A tyrosine on a loop marked one end of the site on our target, an arsenate reductase (glutaredoxin) from Bacteroidota. From there the surface ran across helices rich in lysine and asparagine to a pair of acidic residues. Against it lay a minibinder of 66 residues, folded into two helices.

The target sequence: MITIYHNPRCSKSREAIKFLDEKKVPYKIVEYLKQTPDKNALKTLLNKLHCKPIDVVRKNEELFKTHFKNKNFTDEEWIDIIVQHPILLERPIVEKNYKALIARPTEKIVELL

The starting binder: NEIEDLEKLIKGAEEKIYTHIEEFIKEAKKGSSKKKLKKILKNIKDWISILVKDINDYIKAVLAAQ

This is the structural model for those sequences.
Amino acid sequence: MITIYHNPRCSKSREAIKFLDEKKVPYKIVEYLKQTPDKNALKTLLNKLHCKPIDVVRKNEELFKTHFKNKNFTDEEWIDIIVQHPILLERPIVEKNYKALIARPTEKIVELL
Amino acid sequence: NEIEDLEKLIKGAEEKIYTHIEEFIKEAKKGSSKKKLKKILKNIKDWISILVKDINDYIKAVLAAQ
């Protein structure tokens, strides 16, 4: 079962949904701004992504630039920050079983199929 | 395959556990607060829980492949 961490206001996130629909792949949507992954769910997701928390932080967000840029946070502190401010989470993230990826570009989704 | 994917997850969780144990020892030597040490310990426990789940899934995958 594929899970997509989705923001409907993000064009790339909508593109990923369209890609999955065109491939006729069953999937579940998590709107992470409404149903934010808790700390351990995010840790598990990051482990599947094989990346550090800072690597999934959207650095173009005004919130990042004004409050978090140029500060030396630990990985655990970044995880706490993302849970508290889910707008900072890069999207879309697509997860299947024990693998995950950031679908940028959208075609990366084929790596999970 | 799932077995290889799970091996990567197990190694990832192990690395996090070792990193946090090193952090705990360093902060304890510095005389850090009990509250800070408890937070690091909670992070260690959380990653151990993740590791145990991954190991259980790994065992299931290996047995299913026999």

The structures and outcomes here were all computed rather than measured, with each effect worked out by comparing modelled interfaces.

That tyrosine was the target's Y98, and the binder's E2, L6, L9 and D57 all touched it. In the middle, the binder's W47 and I50 rested on the target's K43. At the far end, the binder's H20, K39 and N43 faced the target's E76 and D80. Each step was made on the best design so far and compared with it.

We began with L9F, and once it was in the sequence, predicted affinity was far lower. On the binder's first helix, L9 had nestled against the target's N47, K48 and Y98, with a backbone hydrogen bond to N47. The phenylalanine variant could not be placed on the target with confidence. Perhaps a rigid ring was too bulky for a space that suited leucine.

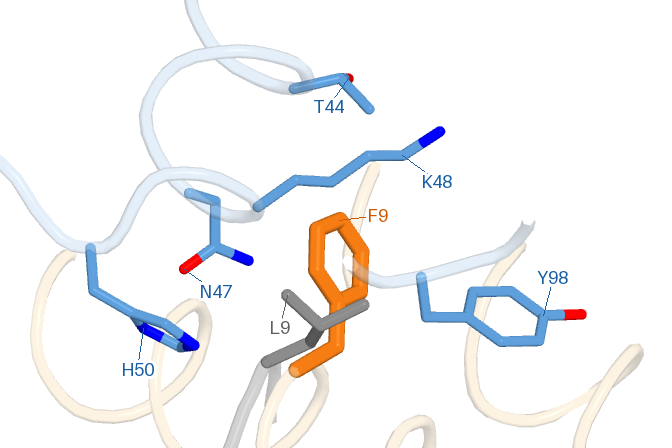
L9F near the target's N47, K48, H50 and Y98, with the old side chain in gray, the new one in orange and target residues in blue. The close-ups each come from a single predicted structure, whose polar contacts are dashed; the text goes by what most predictions agree on, which may be fewer bonds.

The second step combined L6I with L9F, and the way I read the prediction, it was a large loss for binding. Both leucines had touched the target's Y98, and no reliable arrangement emerged without them. Since L9F had done as much alone, we learned little about isoleucine at position 6.

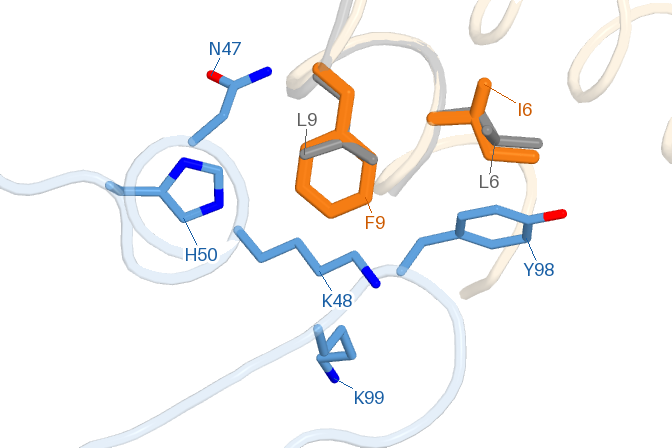
L6I and L9F laid onto the earlier design's pose, near the target's N47, K48, Y98 and K99.

The variant with L9S and K16R was predicted to bind less tightly than the starting design. Serine kept the backbone hydrogen bond to the target's N47 but gave up leucine's packing. The binder's K16 had only grazed the target's D75, whereas arginine hydrogen-bonded to N47 and the backbone of C51. Elsewhere, the binder's D5 reached Y98 and its D54 bonded to N47. I suspect these gains could not pay for the lost nonpolar contact, though the two replacements were not separated.

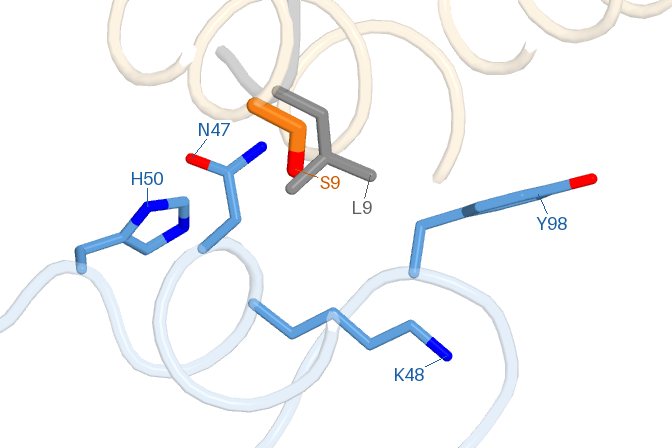
L9S beside the target's N47, K48, H50 and Y98.

When we made L6W, modelled binding went down sharply. Leucine had lain against the target's Y98, and with tryptophan there was no trustworthy complex to inspect. Aromatic rings often pair well, but this one may have needed more room than the position offered.

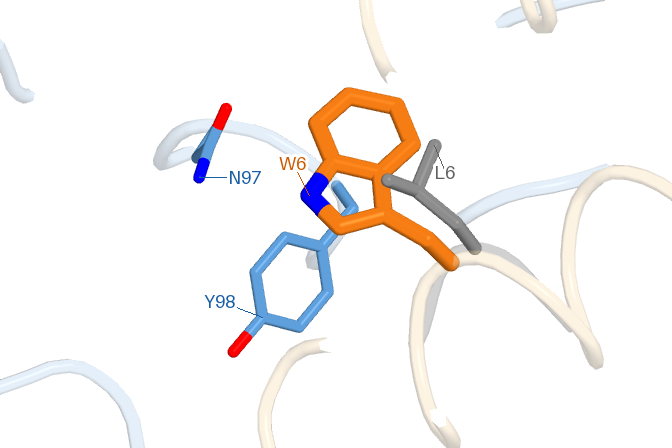
L6W beside the target's N97 and Y98.

Next came E15K, which roughly matched the starting design in the prediction. Neither side chain at this first-helix position held a lasting contact with the target, which probably explained why reversing the charge mattered so little.

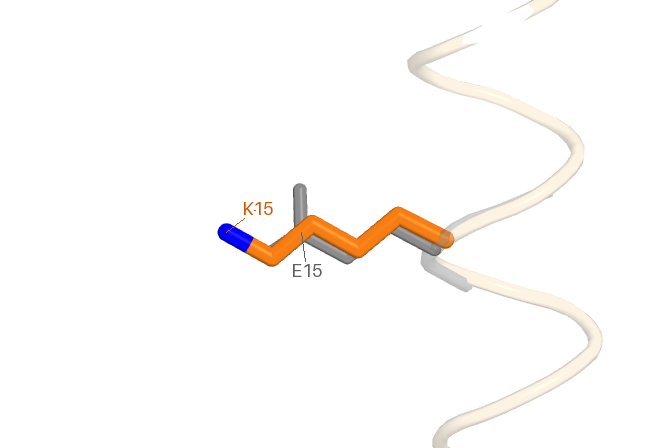
E15K, with no target residue close enough to be drawn.

With D57E in the sequence, computed affinity was essentially unchanged. From the second helix, aspartate had leaned on the target's Y98 and hydrogen-bonded to it, and glutamate did both as well. The contact apparently tolerated an acid one carbon longer.

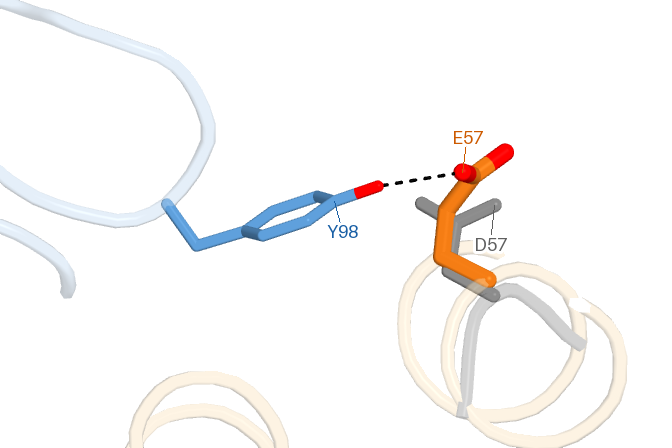
D57E beside the target's Y98.

As I read the model, E22K was a non-event for binding. This was another charge reversal on the first helix, with no persistent target contact before or after. The starting design stayed in place.

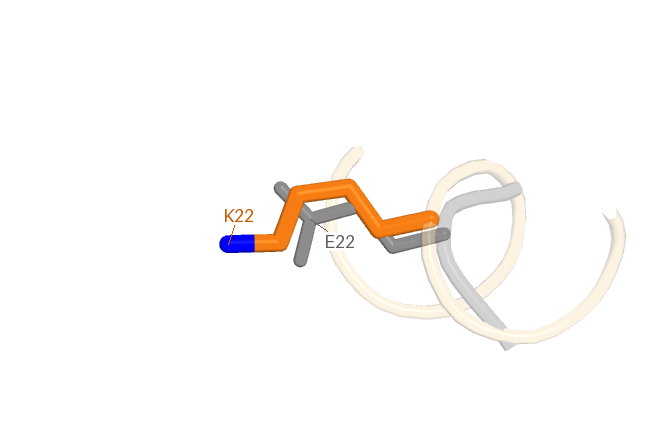
E22K, with no target residue near enough to be shown.

The K39Q variant was expected to bind about as tightly as the starting design. On the second helix, the binder's K39 had formed a salt bridge with the target's D80. Glutamine lost that bridge and merely brushed the target's own K39. Exposed salt bridges compete with water and often contribute little, as may have been the case here.

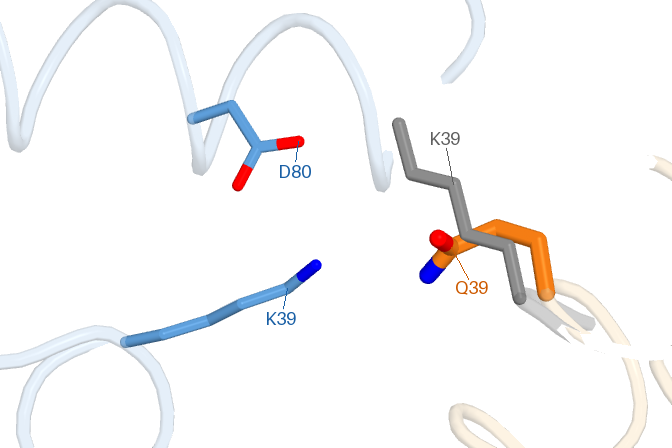
K39Q near the target's K39 and D80.

When we made E22K and A61E together, predicted binding went up. Position 22 still had no regular partner. Alanine 61, late in the second helix, had lacked one too, but glutamate reached the target's Y98, packing against it and forming a hydrogen bond. The binder's D57 lost its own bond to Y98, while its E2 gained one to N97.

Because E22K alone had been neutral, A61E was the likelier cause, although it was never tried by itself. Both replacements were carried forward in the new best design so far.

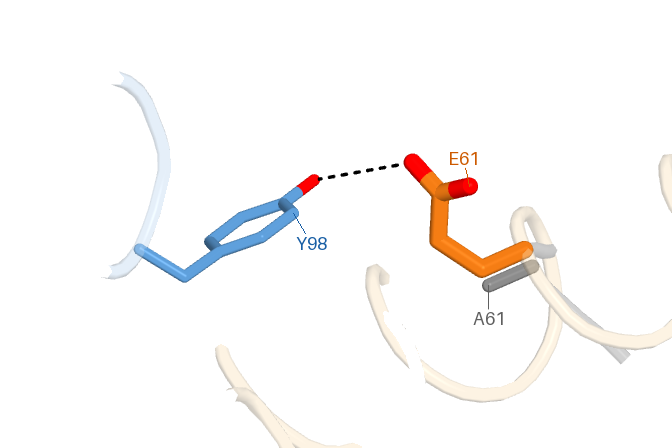
A61E beside the target's Y98.

The following step, N43R, underperformed that design in the prediction. The binder's N43 had packed against the target's E76, and arginine kept that contact and added a salt bridge. The contacts alone did not explain the decline. One possibility was that a long, positive side chain sat uneasily near the target's K43.

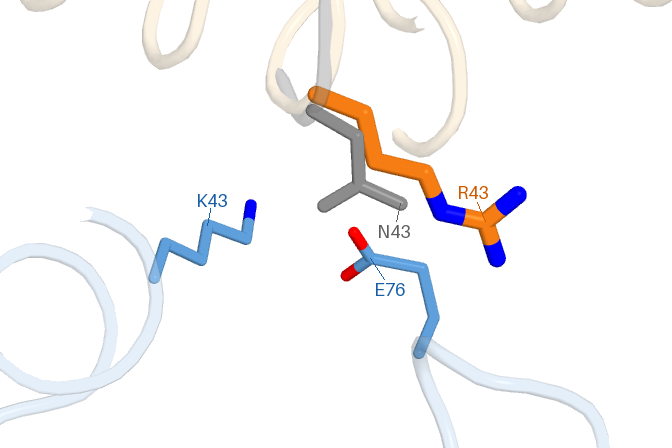
N43R near the target's K43 and E76.

Once D54L was in the sequence, predicted affinity was higher. At this second-helix position, aspartate and leucine alike only skimmed the target's N47. Nearby, the binder's D57 recovered its hydrogen bond to Y98, and its E61 let go of that tyrosine altogether. No new contact by leucine accounted for the gain. It may have helped by favoring the helix, or by removing a charge from the edge of the interface. We carried D54L forward.

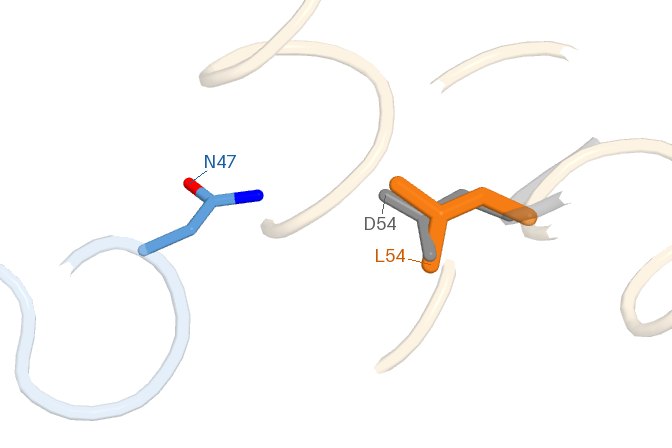
D54L beside the target's N47.

I read the pairing of K39R and D46I as a large predicted loss for binding. The binder's K39 was by now hardly in touch with the target's D80. Arginine restored that salt bridge but came close to the like charge of the target's K39. The binder's D46 had packed on N40 and formed a salt bridge with the target's K43; isoleucine touched the target's K39 and N40 but could offer no bridge.

The binder's I50 also slipped off K43, although its N43 gained hydrogen bonds to the target's K39 and E76. Trading an acid for more positive charge among these lysines was a plausible cause, but neither replacement could be blamed alone.

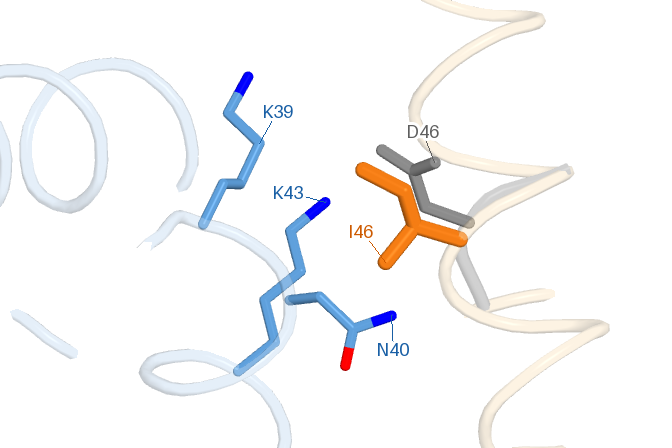
D46I among the target's K39, N40 and K43.

Then E15K returned on the updated background, and this variant was predicted to bind about as tightly as the best design so far. Position 15 again stayed clear of the target with either side chain, and the replacement was not kept.

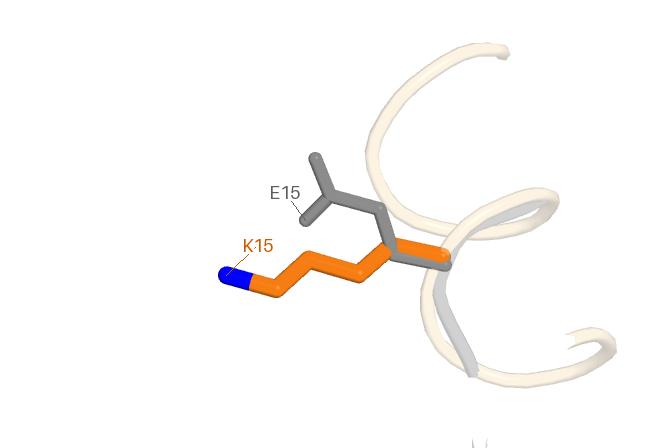
E15K, again with no target residue in drawing range.

When we made W47N, modelled binding dropped steeply. In the middle of the second helix, the binder's tryptophan had covered the target's K43 and N47. With asparagine, the model found no dependable way to seat the binder. A broad ring can lie along the carbon stretch of a lysine, and a small amide presumably could not replace that surface.

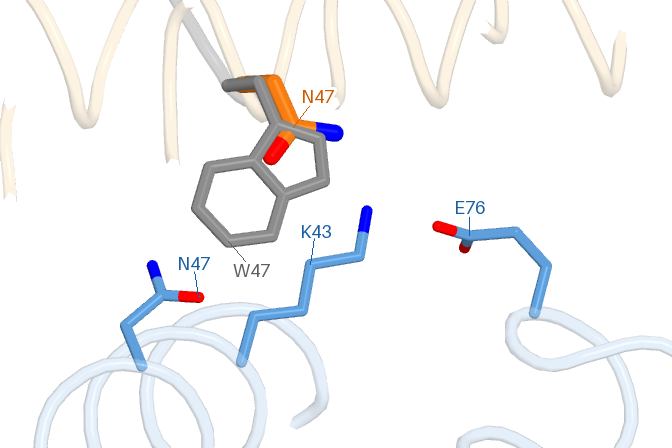
W47N near the target's K43, N47 and E76.

Set against the best design so far, L6G fell far short in the prediction. Leucine's contact with the target's Y98 vanished, and glycine made none of its own. The binder's D5 picked up packing on Y98 and a salt bridge with K99, and its E61 took over the hydrogen bond to Y98 from D57. Glycine may also have loosened the helix. Taken with L6W, this suggested that position 6 needed a nonpolar side chain of moderate size.

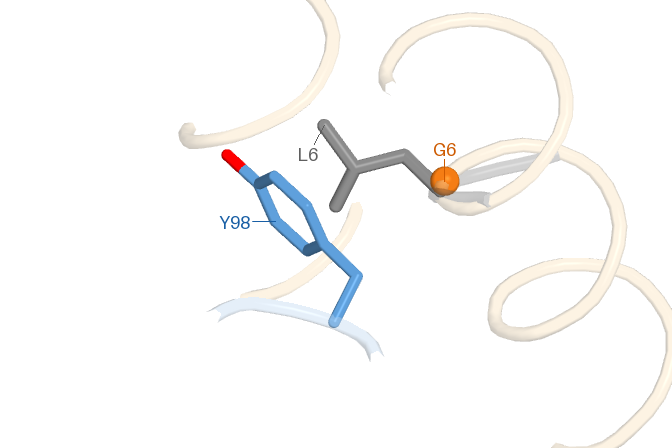
L6G beside the target's Y98.

With H20N in the sequence, computed affinity was higher. From the first helix, histidine had packed against the target's E76 and hydrogen-bonded to it, and asparagine preserved both interactions. The difference appeared next door, where the binder's W47 regained a hydrogen bond to E76 that it had made at the start. My inference was that the smaller side chain let both donors share that carboxylate. H20N joined the best design so far.

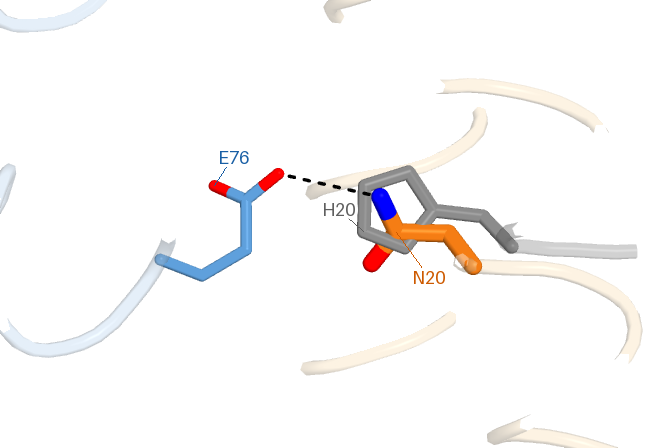
H20N beside the target's E76.

The combination of N43K and D46K struck me as a heavy loss for predicted binding. The binder's N43 had hydrogen-bonded to the target's K39 and touched E76, while its D46 had packed on N40 and paired with the target's K43. The variant had no convincing placement. Two new lysines facing two target lysines suggested repulsion, in keeping with the earlier steps at these positions, though their shares could not be separated.

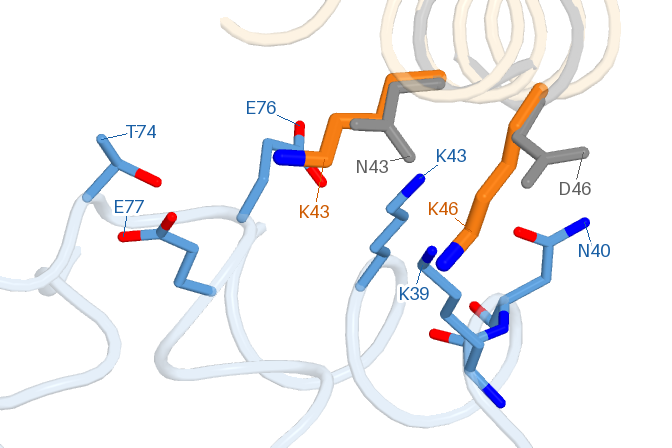
N43K and D46K laid onto the earlier design's pose, near the target's K39, N40, K43 and E76.

The variant carrying L9R and A13G was predicted to bind far less tightly than the best design so far. The binder's L9 had packed against the target's N47, K48 and Y98, and its A13 had lightly touched N47. Afterward the binding arrangement was too uncertain to read. Arginine may have brought unwelcome length and charge next to K48, and glycine may have weakened the helix. Either could have contributed.

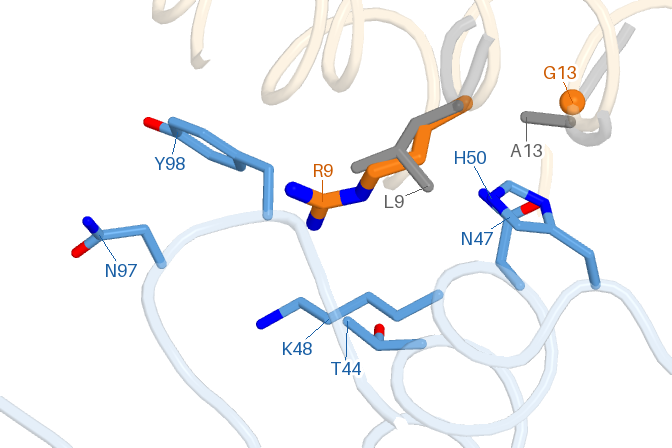
L9R and A13G laid onto the earlier design's pose, near the target's N47, K48, H50 and Y98.

The best design overall therefore carried H20N, E22K, D54L and A61E. It was predicted to bind far better than the start, and its interface was modelled with confidence.

The final binder: NEIEDLEKLIKGAEEKIYTNIKEFIKEAKKGSSKKKLKKILKNIKDWISILVKLINDYIKEVLAAQ

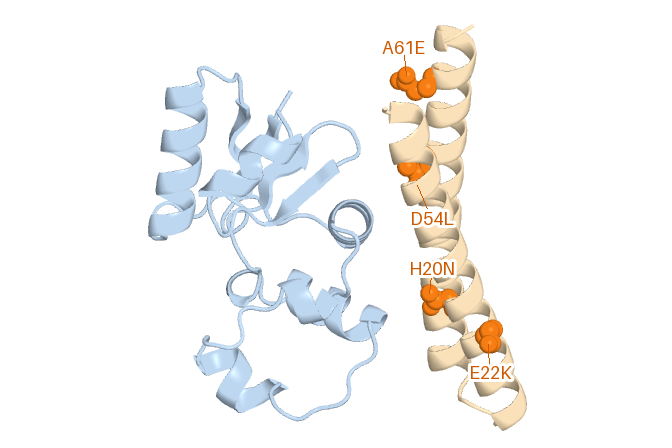
The whole final complex, with the target in pale blue, the binder in pale orange and the side chains that differ from the start as orange spheres.

So what did this target want? The predictions favored leucines at binder positions 6 and 9, against the target's Y98, and a broad tryptophan at 47, over the target's K43 and beside the binder's I50. Every variant that changed one of those leucines or the tryptophan fared worse. Around them, the predictions favored an acid of either length at 57 to bond with Y98, asparagines at 20 and 43 beside E76, and aspartate at 46 to pair with the target's K43.

Leucine was preferred to aspartate at 54, and glutamate at 61 came with a predicted gain, although its contact with Y98 did not last. Positions 15 and 22 tolerated charge reversal, and the salt bridge from 39 looked dispensable. What the predictions argued against was bulkier or much smaller side chains at 6 and 9, loss of the ring at 47, and added positive charge facing the target's lysines, even where it brought a new salt bridge.